# Tuning a minibinder against an IrrE N-terminal-like protein

The target was an IrrE N-terminal-like domain-containing protein from Intrasporangiaceae.

Target sequence: MKATSSTARLRHRRAVRDGRVLLGHGATVDDLVAALARKRERAVVVLPVALSGYAPSGAWIPMTDRDYLLVPTTASPTRRRAILCHEVGHILLGHEPALHDSLTPELMHAFAPTLPLETTRKVLQRTGYTNRQEADAEHVGTALSAALEDLARAGDWEASSRLSSRLR

Starting binder: MSEALRKRLENASLIIGELFLRAWPRLSDDQRRIIIDAIRKAKDIDDPEERLRVLFKAGKETVGFPDELLDALLEAAREHA

Backbone model:
């Protein structure tokens, strides 16, 4: 138990460290997402969704040649940042959602008849993350959201300082 | 239509399918029937953009998919690096 808990904490700290390295040049959550996409060598397409009554929230869905990032249209800027940082947390922690056999191959082919079945299964037969995985992603995501807020404040000070200097 | 474009439009349809599954527990029986009928219709559609549009329409009628979602999916499929 203690050894497993210590290993989990090391993975969380490593994920936060990796996320902070990605933040090196940006101050917004969109910068973080773009940096992670570059590290993954895959374009990310942001998709606005309406999932009211559905909650939660977002999803980062890897596909064959690009990733899709689902973002609720109703999220406030603060809520949006929390959602995206949570999804980044899942990616940095290497989480894979569980799969199930809820659809027949015939129905899966209706969506994407030329794609490999395994690709289709990874999207359409997801059951989600475990409670442990969600808690871990929340811890990492909270740390990243806080780091983004700190960088935004630092950036505001830098811009203000440069303008004041020019106006003296 | 290029093979790359066809595959990207099929990826878009998979995203629609994922959204149906995420919404499924909260949908009424009538809404679920609308989605199943759309999937059955899509099964017989060879044109991947037409297939995507049929599936999207069902989502708009049930889940409340915003028009911006279809625009983003089509733009992403048509944009090439």
């Amino acid at each position: 138990m203690k050894a497993t808990s210590s290993t989990a904490r090391l993975r969380h700290r490593r994920a936060v460290r990796d996320g902070r390295v990605l933040l090196g040049h940006g101050a917004t959550v969109d910068d973080l997402v773009a940096a992670l996409a570059r590290k993954r060598e895959r374009a990310v397409v942001v998709l606005p969704v309406a999932l009211s009554g559905y909650a939660p929230s977002g999803a980062w869905i890897p596909m064959t040649d690009r990733d899709y990032l689902l973002v609720p249209t109703t999220a406030s800027p603060t809520r949006r940042r929390a959602i995206l940082c949570h999804e980044v947390g899942h990616i940095l922690l290497g989480h894979e959602p569980a799969l199930h056999d809820s659809l027949t191959p015939e129905l899966m082919h209706a969506f994407a008849p030329t794609l490999p079945l395994e690709t289709t299964r990874k999207v359409l037969q997801r059951t989600g993350y475990t409670n442990r995985q969600e808690a871990d992603a929340e811890h990492v995501g909270t740390a990243l959201s806080a780091a983004l807020e700190d960088l935004a404040r630092a950036g505001d000070w830098e811009a203000s300082s440069r303008l004041s200097s020019r106006l003296r | 239509m290029s093979e790359a474009l066809r595959k990207r439009l099929e990826n878009a349809s998979l995203i629609i399918g994922e959204l149906f599954l995420r919404a499924w527990p909260r949908l009424s029986d009538d809404q679920r029937r609308i989605i199943i009928d759309a999937i059955r219709k899509a099964k017989d559609i060879d044109d991947p953009e037409e297939r995507l549009r049929v599936l999207f329409k069902a989502g708009k009628e049930t889940v409340g998919f915003p028009d911006e979602l279809l625009d983003a999916l089509l733009e992403a499929a048509r944009e090439h690096a």

All structures and binding effects here were computed, and would need experiments to confirm them.

## Helix 1 and its support from helix 4

By the model's reckoning, the p.Ala23Glu variant was a stronger binder than the starting design. Binder Ala23, on helix 1, had only grazed target Tyr54, whereas the longer, polar glutamate hydrogen-bonded to target Ser52. Binder Glu18 also settled against target Arg126, so either contact may have helped. This variant became the reference, the best design so far and the base for further swaps.

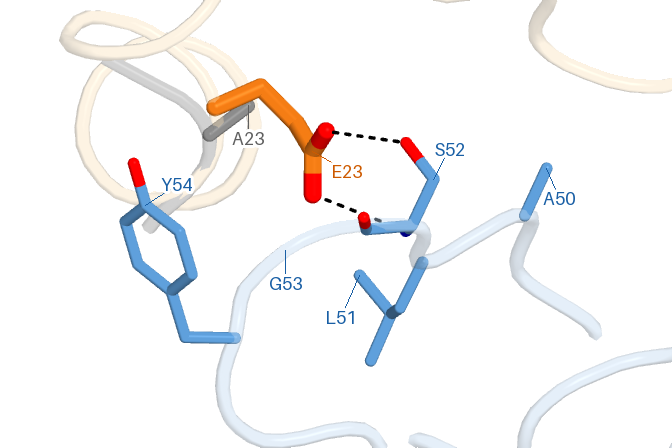
The p.Ala23Glu swap near target Ser52 and Tyr54, with the old side chain gray, the new one orange and target residues blue. Each close-up shows one of several predicted models, with close polar atoms joined by dashes; some don't hold up in repeat predictions, and the text doesn't count them.

When p.Ile15Leu/p.Ala76Glu went into the binder, predicted affinity fell sharply, and both swaps were dropped. Binder Ile15 had nestled among target Leu47, Ile61, Met63 and Tyr68, while Ala76 on helix 4 lay against target Val45. The variant could not be placed reliably on the target, leaving no new contacts to explain the loss.

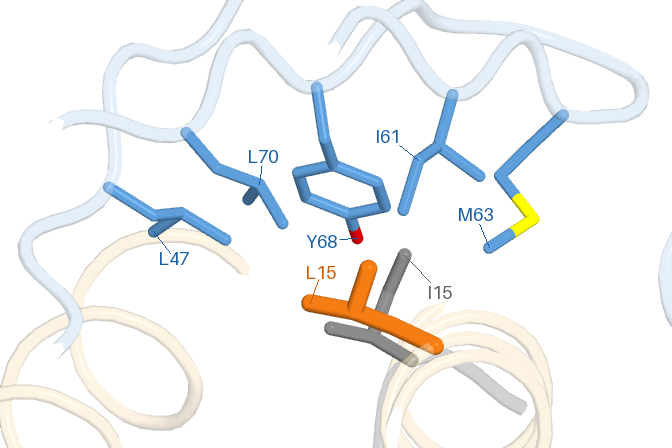
The p.Ile15Leu swap among target Leu47, Ile61, Met63 and Tyr68.

Set against the reference, p.Lys7Tyr/p.Asn11Glu was predicted to bind better. On helix 1, Tyr7 kept the lysine's contact with target Leu115 and added a hydrogen bond to target Thr64. Binder Glu11 stayed against target Met63 and Tyr68 and hydrogen-bonded to the latter, despite the like charge of target Asp65 nearby. Binder Arg8 also formed a salt bridge with that aspartate. These polar links plausibly explained the gain, and the swaps were carried forward together.

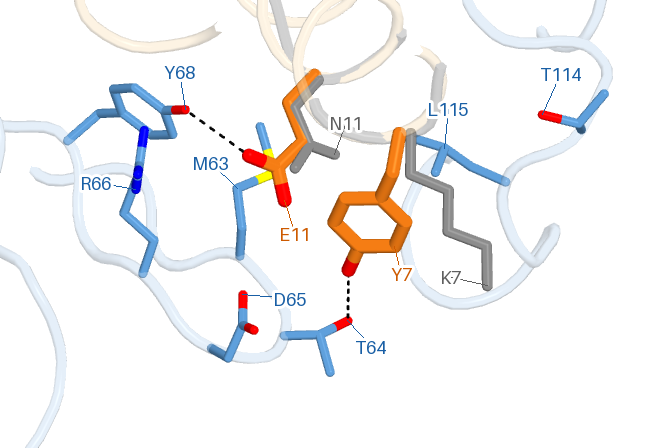
The p.Lys7Tyr/p.Asn11Glu swaps near target Thr64, Asp65, Tyr68 and Leu115.

The computed effect of p.Leu69Phe was to reduce binding. Leu69 on helix 4 had skimmed target Leu47, Pro48 and Val49. Phenylalanine pressed against that valine, but binder Pro66 lost contact with it, and binder Ile15 lost target Leu47. The bulky ring may have displaced its neighbors, and leucine stayed.

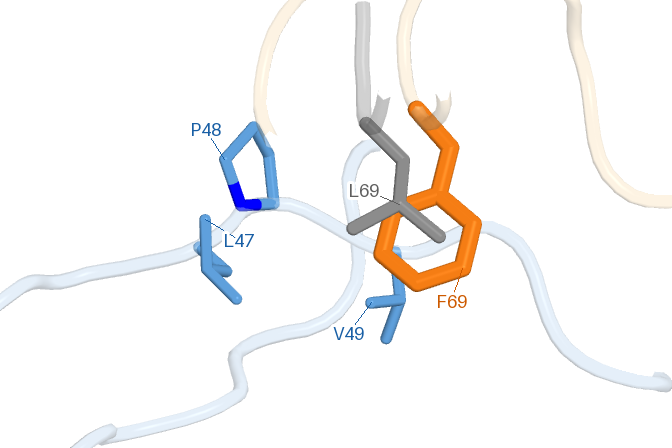
The p.Leu69Phe swap beside target Leu47, Pro48 and Val49.

## Around target Phe111

The model rated p.Arg51Met a weaker binder than the reference. Arg51 on helix 3 had rested on target Pro113, whereas methionine only brushed target Ala110 and Phe111. Arginine's long reach to the proline probably mattered, and it was retained.

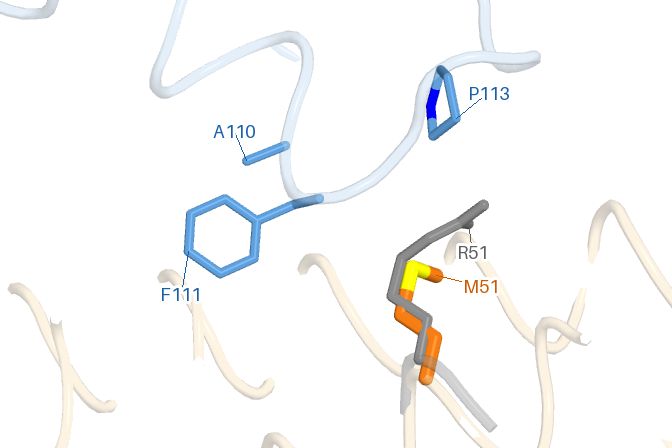
The p.Arg51Met swap near target Ala110, Phe111 and Pro113.

With p.Gly17Ser in the binder, predicted affinity fell. Gly17 on helix 1 had made only glancing contact with target Phe111 and Leu124. Serine leaned on that leucine, but binder Phe20 came away from target Phe111. Even a small side chain may have crowded this spot, and the reference kept glycine.

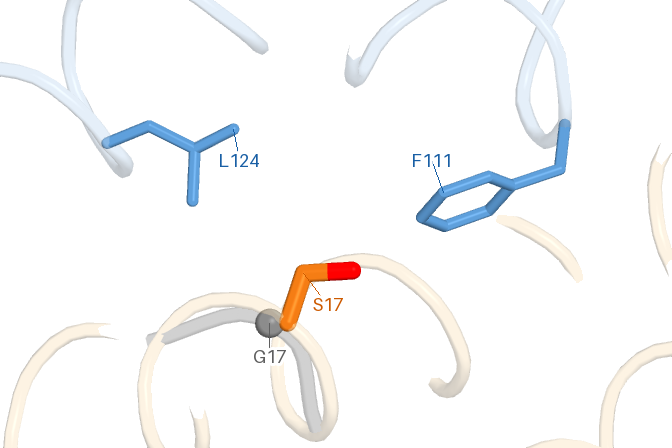
The p.Gly17Ser swap beside target Phe111 and Leu124.

Compared with the reference, p.Ala42Gly was predicted to bind far worse and was discarded. This helix 2 position scarcely met the target, brushing its Ala110 before and its Phe111 afterward. Elsewhere, binder Leu19 lost target Val49 and binder Phe20 lost target Phe111. Direct contacts explained little, although glycine's flexibility may have loosened a supporting helix.

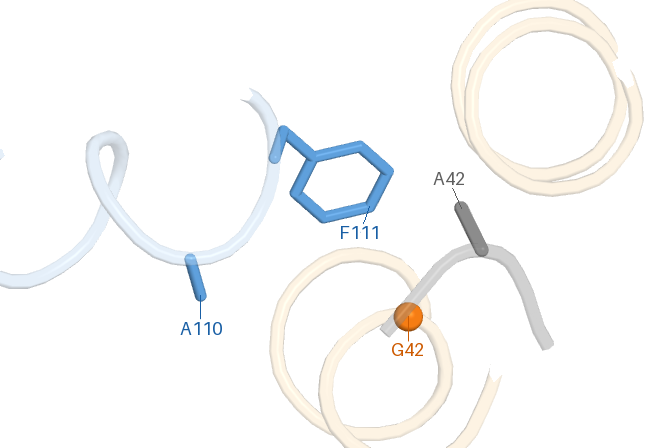
The p.Ala42Gly swap near target Ala110 and Phe111.

What p.Ser13Ile/p.Arg51Ile did was reduce modelled binding, so neither swap was kept. On helix 1, Ile13 touched target Phe111 less than serine had, while binder position 51 traded target Pro113 for Phe111. Binder Leu14 also lost target Val123 and Leu124. Losing the proline echoed the methionine variant, though either swap could have been responsible.

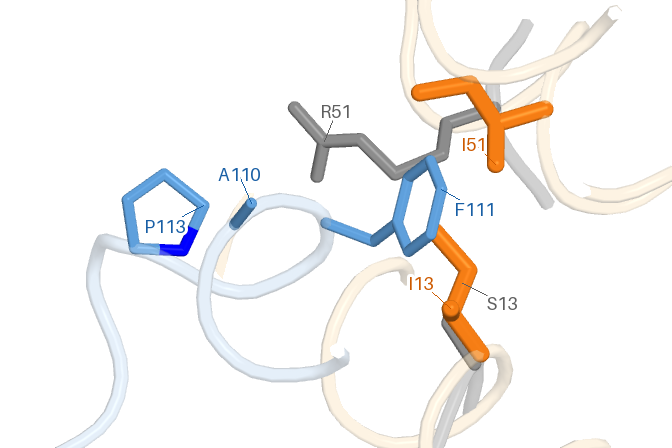
The p.Ser13Ile/p.Arg51Ile swaps near target Phe111 and Pro113.

## Along the face of helix 1

By the model's estimate, p.Glu18Trp made a stronger binder than the reference. Binder Glu18 had lain against target Ile61 and Arg126. Tryptophan kept both and reached target Ala59, Leu70 and Val123 as well. A broad aromatic ring probably suited this largely hydrophobic patch better than a carboxylate, which is costly to shield from water. Trp18 joined the reference.

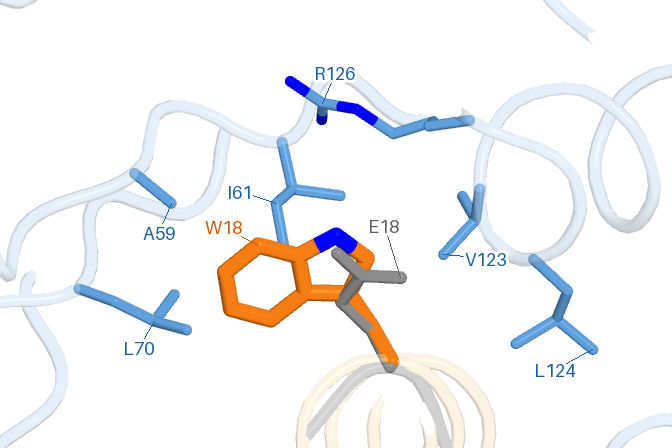
The p.Glu18Trp swap among target Ala59, Ile61, Leu70, Val123 and Arg126.

When p.Glu23Ala restored the original residue, predicted affinity held about level. Binder Glu23's hydrogen bonds to target Ser52 gave way to an alanine contact with target Tyr54, and binder Trp18 and Arg22 picked up target Pro56. The glutamate's earlier advantage seemed to depend on its surroundings, which now included Trp18. With no clear gain, Glu23 stayed.

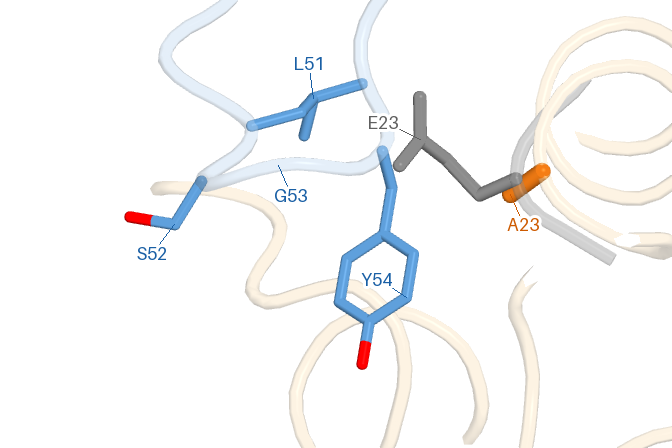
The p.Glu23Ala swap near target Ser52 and Tyr54.

Weighed against the reference, p.Arg8Glu/p.Glu10Asn was predicted to bind worse and was set aside. Binder position 8 exchanged a salt bridge to target Asp65 for one to target Arg66, previously a like-charged neighbor. Binder Glu10 had lain along the target loop from Ala112 to Leu115, hydrogen-bonding to its backbone and its Thr114 side chain. The shorter asparagine found no stable partner. Losing that grip was a likely cause, though neither swap was tested alone.

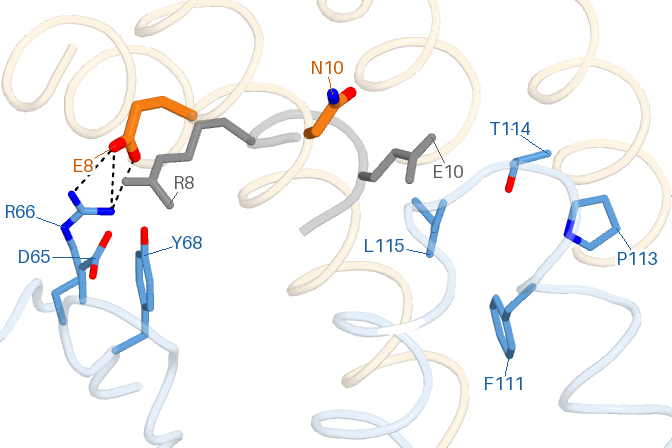
The p.Arg8Glu/p.Glu10Asn swaps near target Asp65, Arg66, Thr114 and Leu115.

## The flanking helices

In the model, p.Lys43His/p.Ala77Asp left binding much as it was. On helix 2, histidine kept Lys43's contact with target Ala110 but lost its salt bridge to target Glu106. Position 77 on helix 4 went from grazing target Arg66 to grazing target Tyr68. A new hydrogen bond from binder His80 to target Arg66 may have offset the lost bridge. Neither swap was adopted.

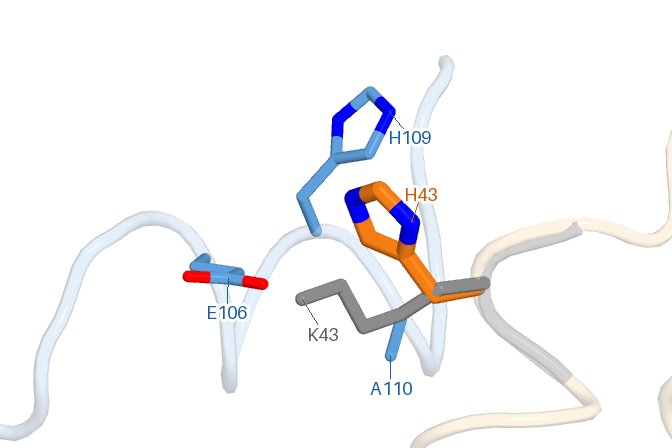
The p.Lys43His swap near target Glu106, His109 and Ala110.

The model reckoned p.Leu55Phe a stronger binder, and it became the reference. On helix 3, both leucine and phenylalanine sat against target Phe111, while binder Ser13 drew back from it in the variant. Two aromatic rings may have fitted together more snugly, but no new partner accounted for the gain.

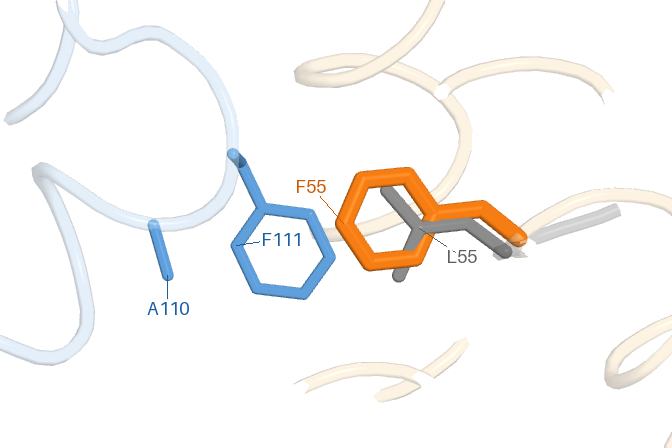
The p.Leu55Phe swap beside target Ala110 and Phe111.

## The center and edges of helix 1

Once p.Ser13Gly/p.Leu21Lys was introduced, predicted affinity rose. Binder position 13 only skimmed target Phe111 before and after. Binder Leu21 had rested on target Leu103 and Leu124, whereas lysine hydrogen-bonded to target Ser102 and the backbone of target Leu124 and Arg126. An amino group on a flexible chain suits such oxygen atoms, which may explain the gain, though the glycine could also have contributed. Both entered the reference.

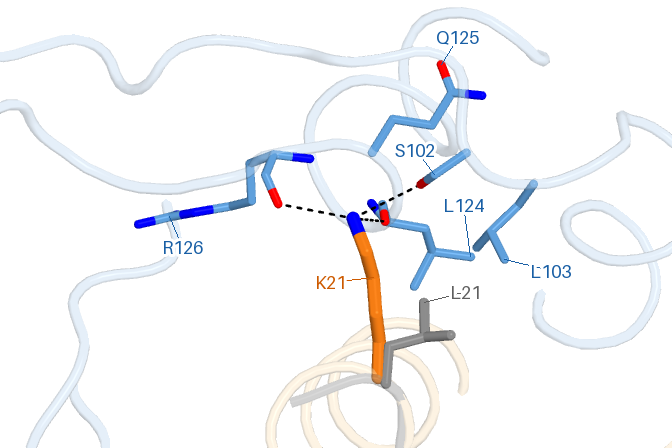
The p.Leu21Lys swap near target Ser102, Leu103, Leu124 and Arg126.

The effect of p.Trp18Ser was to cut predicted binding severely. Binder Trp18 had spanned target Ala59, Ile61, Leu70, Val123 and Arg126, while serine hardly reached target Ile61, Val123 and Leu124. This supported the idea that the patch needed a large nonpolar surface, and tryptophan stayed.

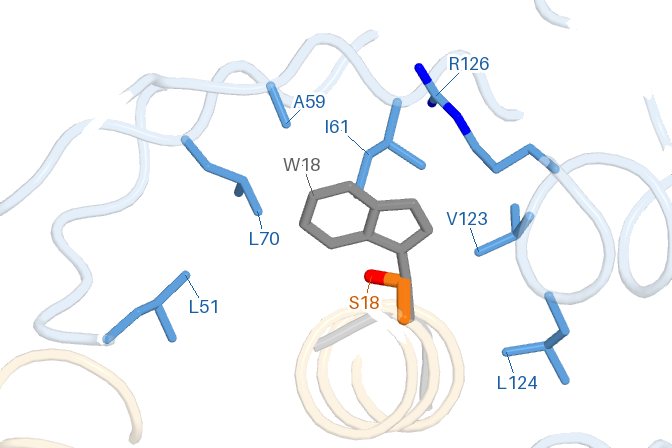
The p.Trp18Ser swap among target Ala59, Ile61, Leu70 and Val123.

Next to the reference, p.Leu14Asp/p.Ala76Val was predicted to bind far worse and was rejected. Binder Leu14 had been surrounded by target Met63, Ala112, Leu115, Thr120, Val123 and Leu124, of which aspartate kept only the threonine. On helix 4, Val76 still met target Val45 but lacked alanine's backbone hydrogen bond to target Arg66. A charge in a greasy pocket was probably costly, although the valine's share remained unknown.

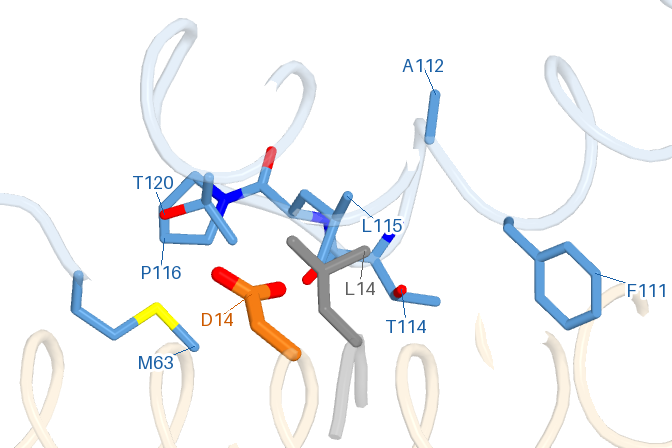
The p.Leu14Asp swap among target Met63, Ala112, Leu115 and Thr120.

By the model's account, p.Glu11Gln bound about as well as the reference. Glutamine preserved binder Glu11's contacts with target Met63 and Tyr68, touched target Arg66, and replaced the like-charge pairing with target Asp65 by a hydrogen bond. The tidier chemistry brought no clear benefit, suggesting that the charge mattered little, and Glu11 remained.

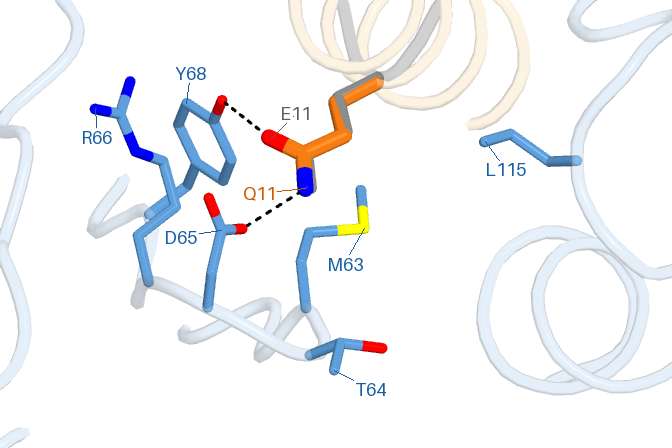
The p.Glu11Gln swap near target Met63, Asp65, Arg66 and Tyr68.

With p.Glu10Met/p.Lys21Asn in place, predicted affinity dropped steeply, and the reference stood. Binder Met10 still lay along the target loop but made none of glutamate's hydrogen bonds. Binder Asn21 kept lysine's bond to the target Leu124 backbone but lost those to target Ser102 and Arg126. Nonpolar contact apparently could not replace these polar links, though the two losses could not be separated.

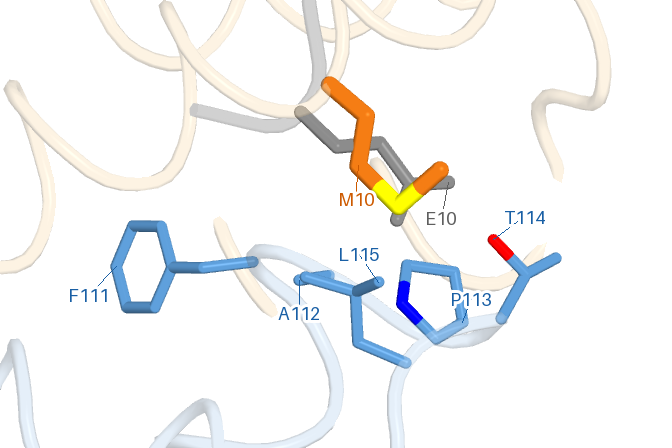
The p.Glu10Met swap beside target Ala112, Thr114 and Leu115.

## The whole interface

The best design overall carried p.Lys7Tyr/p.Asn11Glu/p.Ser13Gly/p.Glu18Trp/p.Leu21Lys/p.Ala23Glu/p.Leu55Phe. It was predicted to bind far better than the start, with a confidently modelled interface.

Final binder: MSEALRYRLEEAGLIIGWLFKREWPRLSDDQRRIIIDAIRKAKDIDDPEERLRVFFKAGKETVGFPDELLDALLEAAREHA

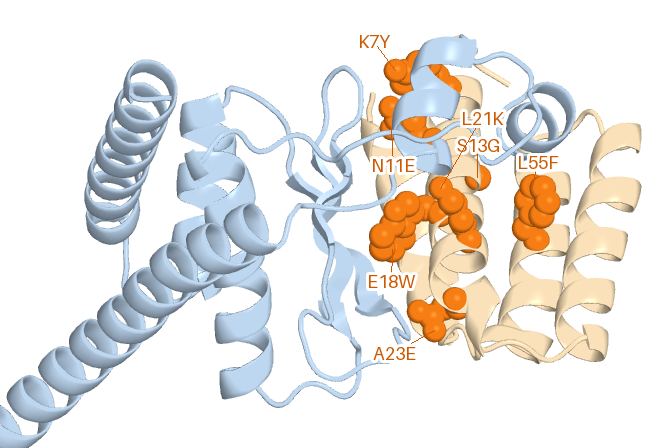
The whole final complex, with the target pale blue, the binder pale orange and side chains that differ from the start as orange spheres.

The predictions favored a hydrophobic center on binder helix 1, made of Leu14, Ile15 and a large aromatic residue at position 18, with binder Phe20, Ile39 and Phe55 gathered around target Phe111. At the edges, they favored binder side chains long enough to reach their partners: Glu10 for the target's Thr114 loop, Arg51 for its Pro113, and the hydrogen-bonding Tyr7 and Lys21, each of which arrived with a second swap. Binder position 11 accepted glutamate or glutamine, and position 23 accepted glutamate or alanine once Trp18 was present.

The predictions disfavored shrinking binder Trp18, enlarging Gly17 or Leu69, and putting glycine at position 42. Paired swaps also cautioned, less directly, against a charge at binder position 14, lost hydrogen bonds at 10 and 21, a reshaped side chain at 15 and a larger one at 76.